A protein surface crowded with charges of both signs sets a binder an awkward problem. Each charge it covers gives up water and needs a partner in return, yet a partner for one charge may repel the next. The site here, on a cupin type-2 domain-containing protein from Anaerolineae, mixes arginines and carboxylates with methionine, tryptophan and proline across its strands and loops.

The target sequence is: MKESEVMIKTETVRVRIMSLEPRETADWHYHTEVTDDIFCLTGTIMVRMKEPDEAVELTPGKRCRIKPRRTHQLENPDEETATYLLIQGVGKYDFNVAGI

The starting antibody Fv is: VH: EVQLQESGPSLVKPSQTLSLTCSVTGDSITSRYWSWIRKFPGNKLEYMGYITHKGNTYYHPSLKSRISITRDTSKNQHYLQLSSVTTEDTATYYCANQPGVYWGEGTLVTVSA VL: DIVLTQSPATLSVTPGDSVSLSCRASQSIVLAIHWYQQKSHESPRLLIKYAYFLESGIPSRFSGSGSGTDFTLSINSVETEDFGMYFCQQRDQKPQTFGGGTKLEIK

Co-folded model of the target and the binder:
Amino acid sequence: MKESEVMIKTETVRVRIMSLEPRETADWHYHTEVTDDIFCLTGTIMVRMKEPDEAVELTPGKRCRIKPRRTHQLENPDEETATYLLIQGVGKYDFNVAGI
Amino acid sequence: EVQLQESGPSLVKPSQTLSLTCSVTGDSITSRYWSWIRKFPGNKLEYMGYITHKGNTYYHPSLKSRISITRDTSKNQHYLQLSSVTTEDTATYYCANQPGVYWGEGTLVTVSA
Amino acid sequence: DIVLTQSPATLSVTPGDSVSLSCRASQSIVLAIHWYQQKSHESPRLLIKYAYFLESGIPSRFSGSGSGTDFTLSINSVETEDFGMYFCQQRDQKPQTFGGGTKLEIK
């Protein structure tokens, strides 16, 4: 996944526009403090989450919220670039790769 | 719309290289990821590998020493080569887009002395 | 490699029956399971993505369910066009693997 634009970046809040190339699968990961709010802008994004297992398909205008410490992965299941608004906060940002 | 067609020899001798072509119409092969899948006698399916829209490849680990997936963007074709074949490589070979929405008709390849 | 075990191997039914086809994974695949139909002399046809998302153009009598390692494809009121082979595929980890298939046949 690629950062296209940083809109807000403070010590406790990040707002970014992100992209996924066709068929790109991002790493499984979690955040210890921030909540992720993911808003699909273009294309399609598949969000998978663990404990409990959950899958959410985001098309333009749809959103998904992921609480701290919930391991998740984003994937572009389609063959066009997908873009999304990512709001992360409130809390100290970290990125913890899960080992699966 | 998007259509795929496998072509190549239906009979290959042991130790030779199996070579197949997937011809794509209705889209550019640089717009998608393309896969090869084979179906053995007894209905067992094996995912062999894929080529990305940028030309990078992924291969099933059990095939990695023998498999090559390539493309010719000017002909809008992608290719499968499987070297050192044995009778255990007898299967129907399919090309498909990586998500598995579009499939070719499949071509039976028999490996026999 | 993740092993998918489909059961039963063959299921004989009368049109109008409702059926369930099982696919069990050797480890958790976090809903990354697709279902395909393959009729005689045809190519595989994608039915269900990610356990329960119906592919465009697939009749609503098809549905998917399950979580963890146990997944089900359901057909509500089987039609004559539904007879054939059904395969599950996991796409959570490479190599992507398929189940052994279930043959749905007329009784």
């Amino acid at each position: 996944m690629k950062e296209s634009e940083v809109m807000i970046k403070t010590e406790t809040v990040r707002v970014r526009i992100m992209s996924l190339e066709p068929r790109e699968t991002a790493d499984w990961h979690y955040h210890t403090e921030v909540t992720d709010d993911i808003f699909c802008l273009t294309g399609t994004i598949m969000v998978r989450m663990k404990e409990p297992d959950e899958a959410v398909e985001l098309t333009p205008g749809k959103r998904c919220r992921i609480k701290p410490r919930r391991t998740h992965q984003l994937e572009n299941p389609d063959e066009e670039t997908a873009t999304y608004l990512l709001i992360q906060g409130v809390g100290k940002y970290d990125f913890n790769v899960a080992g699966i | 719309e998007v259509q795929l067609q496998e072509s190549g020899p239906s009979l290959v001798k042991p130790s030779q290289t199996l070579s197949l072509t997937c011809s794509v119409t209705g889209d550019s092969i640089t717009s998608r990821y393309w896969s090869w899948i084979r179906k053995f006698p007894g209905n067992k399916l094996e995912y062999m590998g894929y080529i990305t829209h940028k030309g990078n490849t992924y291969y099933h680990p059990s095939l990695k020493s023998r498999i090559s997936i390539t493309r010719d963007t000017s002909k809008n074709q992608h290719y499968l080569q499987l070297s050192s074949v044995t009778t255990e490589d007898t299967a129907t070979y399919y090309c498909a887009n990586q998500p598995g929405v579009y499939w070719g008709e499949g071509t039976l390849v028999t490996v026999s002395a | 490699d993740i092993v998918l075990t489909q059961s039963p191997a063959t299921l004989s039914v009368t049109p109008g029956d409702s059926v369930s086809l099982s696919c069990r994974a050797s480890q958790s695949i976090v809903l990354a399971i697709h279902w395909y139909q393959q009729k005689s002399h045809e190519s595989p046809r994608l039915l269900i993505k990610y356990a329960y998302f119906l592919e465009s153009g697939i009749p609503s009598r098809f549905s998917g369910s399950g979580s963890g390692t146990d997944f089900t494809l359901s057909i509500n009121s089987v039609e004559t066009e539904d007879f054939g082979m059904y395969f599950c595929q996991q796409r959570d980890q490479k190599p992507q693997t398929f189940g052994g298939g279930t043959k749905l046949e007329i009784k």

Numbering runs sequentially along each chain, and residues without a heavy-chain or light-chain tag belong to the target. Each variant is compared with its parent, the best design so far. Every structure, gain and loss described here is a computational estimate, not a measurement.

Would heavy-chain Y33F strengthen the antibody's grip? Yes, it is predicted to. In CDR-H1, the tyrosine hydrogen-bonds to the backbone of the target's Pro22. Phenylalanine packs against that proline instead, keeping the contact with Arg23 and the backbone hydrogen bond to Glu79. Elsewhere, light-chain Tyr50 reaches Pro77 and light-chain Ile29 loses its backbone bond to Arg48. Nonpolar packing seems to suit Pro22 better than the hydroxyl does, and this variant becomes the parent.

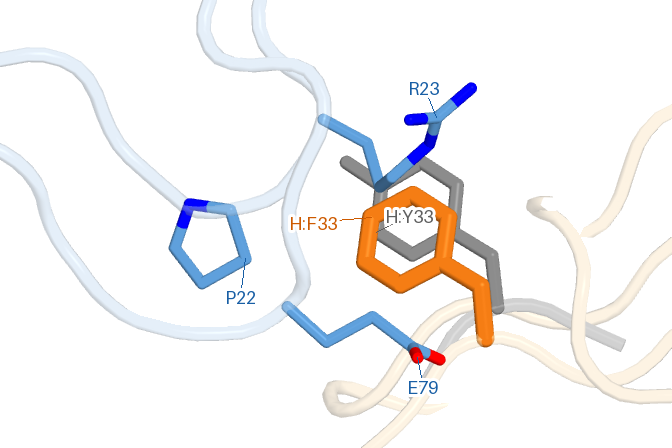
Heavy-chain Y33F beside Pro22, Arg23 and Glu79, with the old side chain gray, the new one orange and target residues blue. In every panel, a dashed line is a polar contact in that particular model; some don't hold up in repeat predictions, and the text doesn't count them.

Is heavy-chain Q98G with light-chain D92Q a help, a hindrance or neither? A help, by prediction. Glycine in CDR-H3 gives up a hydrogen bond to Arg23, while glutamine in CDR-L3 trades a salt bridge with Arg48 for a hydrogen bond. Light-chain Ile29 and Gly68 gain backbone bonds to Arg48 and Asp53, respectively, so the antibody may be seating better. Neither substitution can claim the credit alone, and both carry forward.

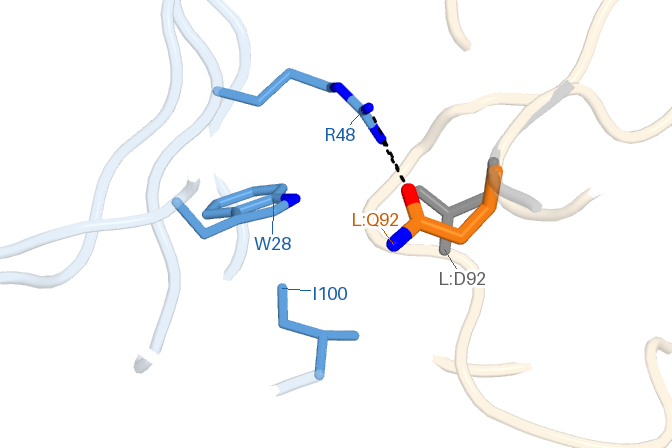
Light-chain D92Q with the target's Trp28 and Arg48.

Is it true that heavy-chain S31R and P99G with light-chain F53I and Q92F would impair recognition? True: predicted binding falls sharply, and no reliable complex emerges. In the parent, heavy-chain Ser31 grazes Glu79 and Pro99 packs against Arg23 and Glu79. Light-chain Phe53 covers Met46 and Ala55 through Glu57, and light-chain Gln92 bonds to Arg48. With so much disturbed, no culprit stands out.

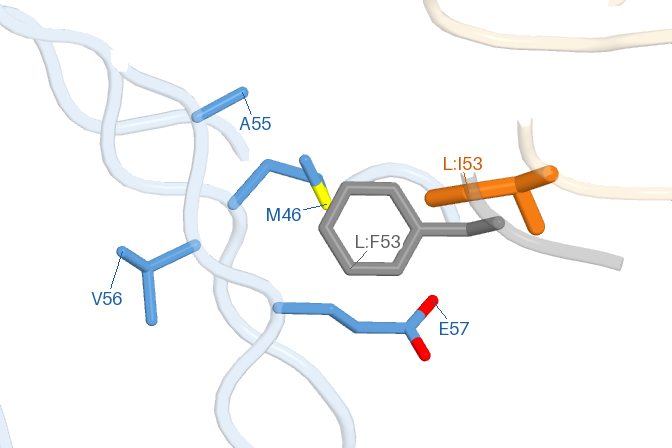
Light-chain F53I with Met46, Ala55, Val56 and Glu57.

Is the binder improved by heavy-chain R32K and H53I with light-chain I29V and Y50R? It appears not; modelled binding is far worse, with no dependable placement. Heavy-chain Arg32 normally salt-bridges Glu79, while heavy-chain His53 only brushes Pro22 and light-chain Ile29 binds through its backbone. Replacing light-chain Tyr50, which lies against Arg48, could set two positive charges together, though that is only one suspect.

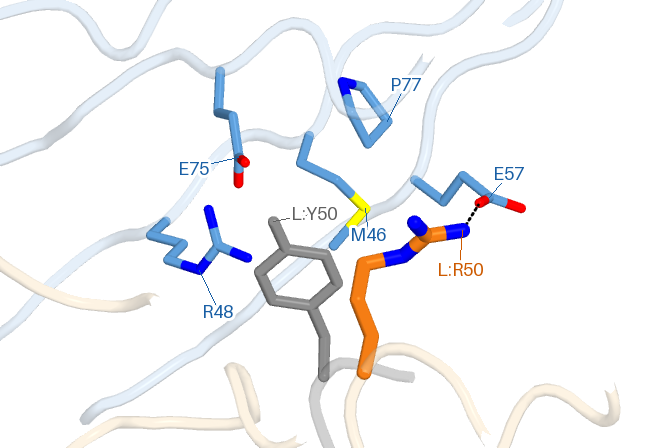
Light-chain Y50R with Met46, Arg48, Glu75 and Pro77.

What's the verdict on heavy-chain S31R and G98L with light-chain L31M and F53I? Unfavorable: much weaker predicted binding and no trustworthy arrangement. Both heavy-chain substitutions add bulk near Glu79, where small residues barely reached the target. Both light-chain substitutions reshape the packing along Asp53 to Glu57. Crowding is plausible but unproven.

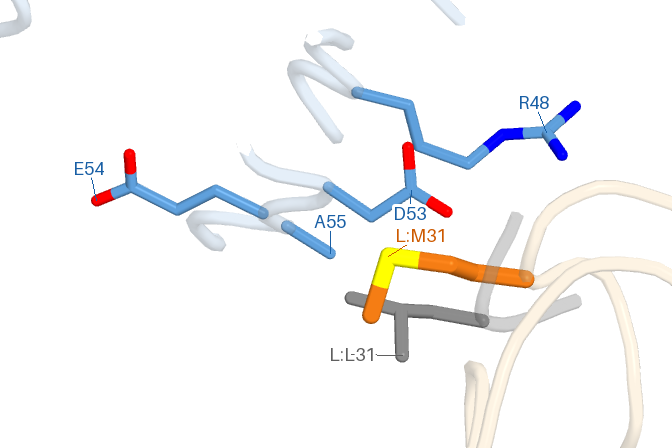
Light-chain L31M with Arg48, Asp53, Glu54 and Ala55.

Would heavy-chain G98E with light-chain Y50W tighten the grip? No, the modelled grip weakens. The glutamate gains a salt bridge to Arg23, but tryptophan in CDR-L2 loses the tyrosine's hydrogen bond to Glu75 and its contact with Pro77. Light-chain Phe53 also slips off Met46. A new ion pair evidently does not guarantee a better interface.

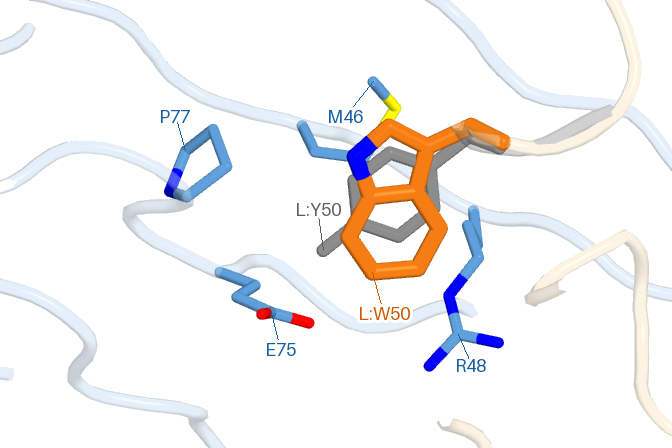
Light-chain Y50W with Met46, Arg48, Glu75 and Pro77.

Do light-chain A32G and F53M help, hinder or do neither? They hinder greatly in the prediction, leaving the binding position unresolved. The alanine only grazes Arg48, while the phenylalanine spreads over Met46 and Ala55 through Glu57. Glycine may loosen CDR-L1, and flexible methionine may pack less firmly, but the pairing cannot separate these effects.

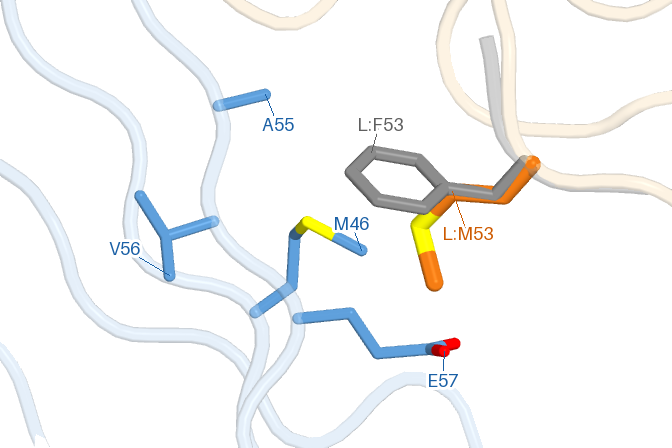
Light-chain F53M overlaid on the parent's pose, near Met46, Ala55 and Glu57.

Would recognition suffer from heavy-chain F33V and N97S with light-chain Y50D and R91Y? Yes, severely: the prediction finds no convincing complex. Light-chain R91Y removes a positive charge near Arg23, which sounds useful. However, the other substitutions strip the rings lying against Arg23 and Met46 and shorten heavy-chain Asn97, a hydrogen-bond partner of Glu79.

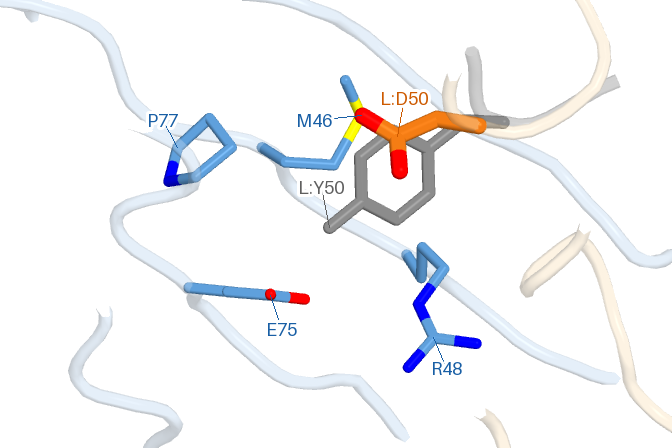
Light-chain Y50D overlaid on the parent's pose, near Met46, Arg48, Glu75 and Pro77.

Do light-chain L31M, F53I, R91Q and Q92E improve the binder? It appears so; predicted binding strengthens. Methionine keeps leucine's contacts with Asp53, Glu54 and Ala55, while isoleucine covers less than phenylalanine but retains Met46 and Glu57. Glutamine removes the like charge beside Arg23, and glutamate restores a salt bridge to Arg48. Heavy-chain Gly98 also gains backbone bonds to Arg23 and Glu79, and light-chain Val30 packs against Asp53.

Better charge matching is a reasonable explanation, although no substitution is isolated. Light-chain L31M and F53I, seen earlier in much poorer variants, are clearly tolerated in this company. All four enter the new parent.

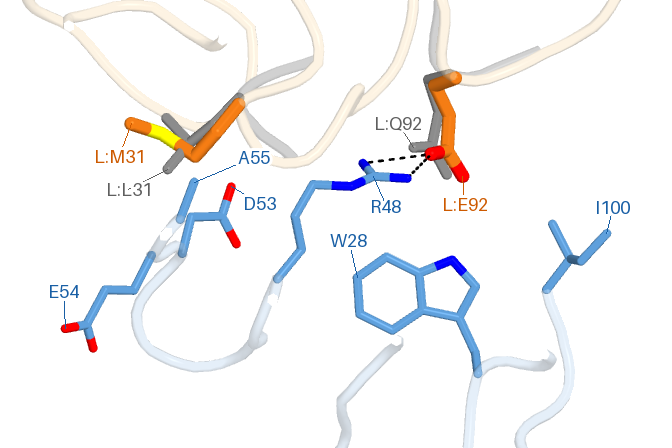
Light-chain L31M and Q92E with Arg48, Asp53, Glu54 and Ala55.

How do heavy-chain S31N and F33S with light-chain V30I and Y50N fare? Very poorly: computed binding drops steeply and no placement is credible. Small polar residues replace the ring against Pro22 and Arg23 and the ring against Met46 and Arg48. That probably matters more than the subtler changes to heavy-chain Ser31 near Glu79 and light-chain Val30 against Trp28.

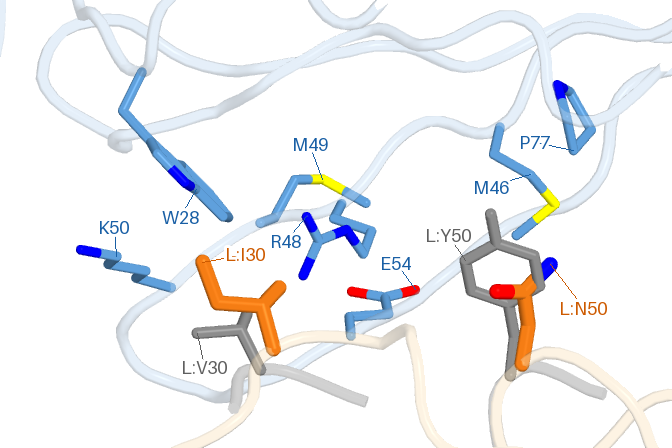
Light-chain V30I and Y50N overlaid on the parent's pose, near Trp28, Met46, Arg48 and Lys50.

Would light-chain I53K strengthen the hold? No, it is expected to weaken it. Isoleucine packs against both Met46 and Glu57, whereas lysine forms a salt bridge with Glu57 and abandons Met46. An ion pair that must compete with water seems a poor trade for nonpolar contact with the methionine.

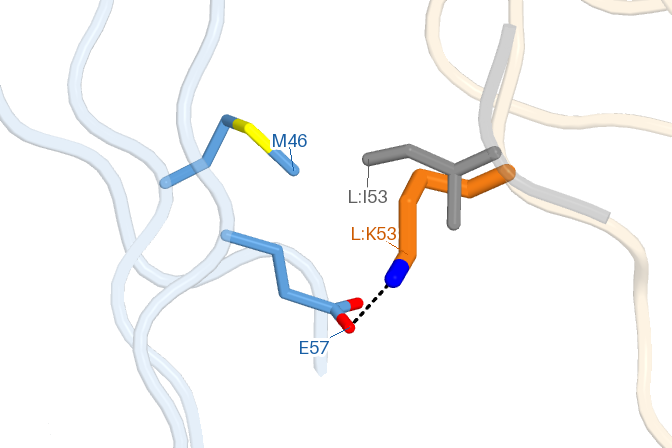
Light-chain I53K with Met46 and Glu57.

Are heavy-chain R32N, F33W and P99Y with light-chain A32T a help or a hindrance? A major predicted hindrance, with no well-defined complex. Asparagine cannot reproduce the arginine's salt bridge to Glu79, and two larger rings must fit around Pro22, Arg23 and Glu79. Threonine adds bulk near Arg48. Lost charge pairing and crowding could both contribute.

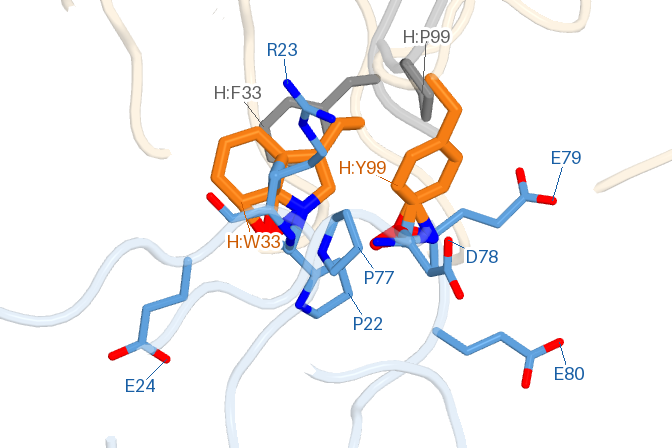
Heavy-chain P99Y and F33W with Pro22, Arg23, Pro77 and Glu79.

Is it true that heavy-chain P99Y alone would impair recognition? True, and the predicted loss is large. Proline packs against Arg23 and Glu79, while tyrosine shifts to Pro77 and makes a backbone hydrogen bond to Glu79. Heavy-chain Phe33 loses its own bond to that glutamate, so the new contacts come at the expense of established ones.

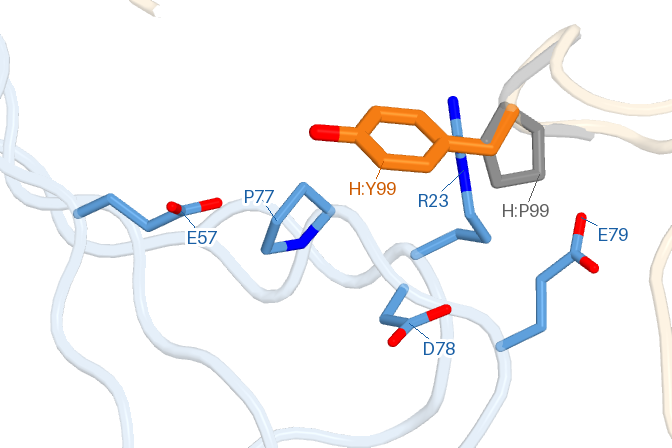
Heavy-chain P99Y with Arg23, Pro77 and Glu79.

Is the binder improved by heavy-chain P99S? It appears not; modelled binding worsens, though less than with tyrosine. Serine also gains a backbone bond to Glu79 while proline's packing and the heavy-chain Phe33 bond disappear. Since a small replacement suffers too, bulk cannot be the whole story. Proline's compact, rigid ring probably supplies both fit and loop shape.

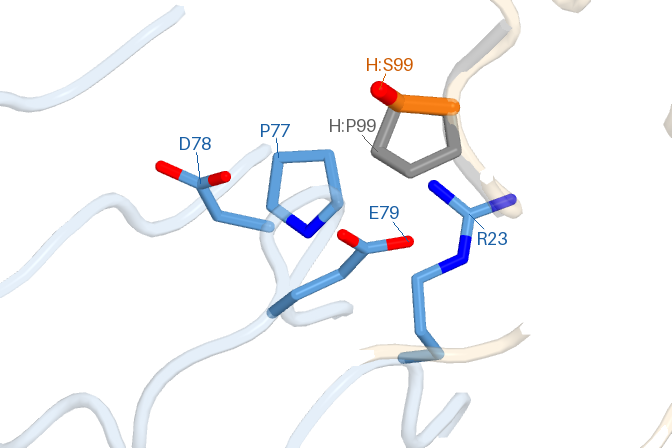
Heavy-chain P99S with Arg23, Pro77 and Glu79.

What's the verdict on heavy-chain K54A with light-chain V30E? Strongly unfavorable in the prediction, which cannot settle on a complex. The lysine has no lasting target contact in the parent, but the valine nestles against Trp28, Lys50 and Asp53, with its backbone bonded to Arg48. A carboxylate beside Asp53 is the likelier problem, although it is not tested alone.

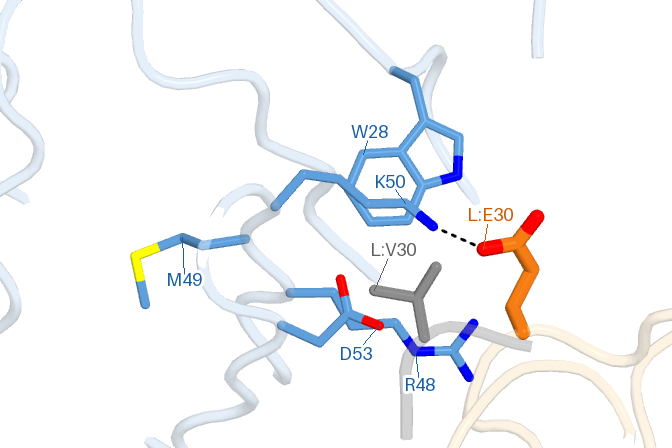
Light-chain V30E with Trp28, Arg48, Lys50 and Asp53.

Would light-chain Y50D by itself strengthen the grip? No, the predicted grip weakens drastically, and no reliable binding position remains. Tyrosine packs against Met46, Arg48, Glu75 and Pro77 and hydrogen-bonds to Glu75. Aspartate might seem a match for Arg48, but it sacrifices that broad surface and probably repels Glu75.

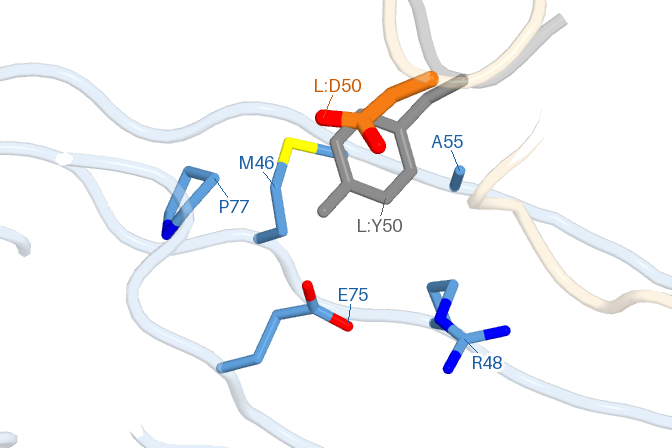
Light-chain Y50D overlaid on the parent's pose, near Met46, Arg48, Glu75 and Pro77.

The best design overall carries heavy-chain Y33F and Q98G with light-chain L31M, F53I, R91Q and D92E. It is predicted to bind far better than the starting antibody, with a confidently modelled interface.

Its sequence is: VH: EVQLQESGPSLVKPSQTLSLTCSVTGDSITSRFWSWIRKFPGNKLEYMGYITHKGNTYYHPSLKSRISITRDTSKNQHYLQLSSVTTEDTATYYCANGPGVYWGEGTLVTVSA VL: DIVLTQSPATLSVTPGDSVSLSCRASQSIVMAIHWYQQKSHESPRLLIKYAYILESGIPSRFSGSGSGTDFTLSINSVETEDFGMYFCQQQEQKPQTFGGGTKLEIK

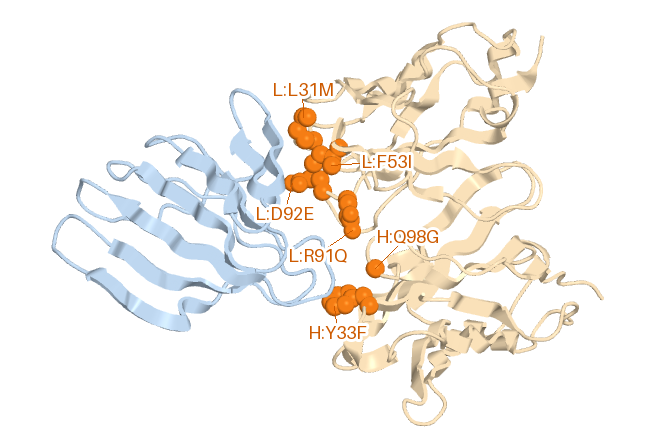
The final complex, with the target pale blue, the binder pale orange and side chains that differ from the start as orange spheres.

So what does this target want? Around Pro22, Arg23 and Glu79, the predictions favor phenylalanine at heavy-chain 33 and proline at heavy-chain 99. Heavy-chain Arg32 and Asn97 supply partners for Glu79, and heavy-chain Gly98 bonds through its backbone. Across the strands, they favor tyrosine at light-chain 50, combining broad packing with a bond to Glu75, and a nonpolar residue such as isoleucine at light-chain 53 to cover Met46.

With less direct evidence, they favor nonpolar side chains at light-chain 30 and 31, a neutral residue at light-chain 91 beside Arg23, and glutamate at light-chain 92 facing Arg48. They argue against replacing the CDR-H3 proline, putting acid beside Glu75, or giving up established packing for a salt bridge. Despite all its charges, this surface is predicted to reward ion pairs that leave the close fit intact.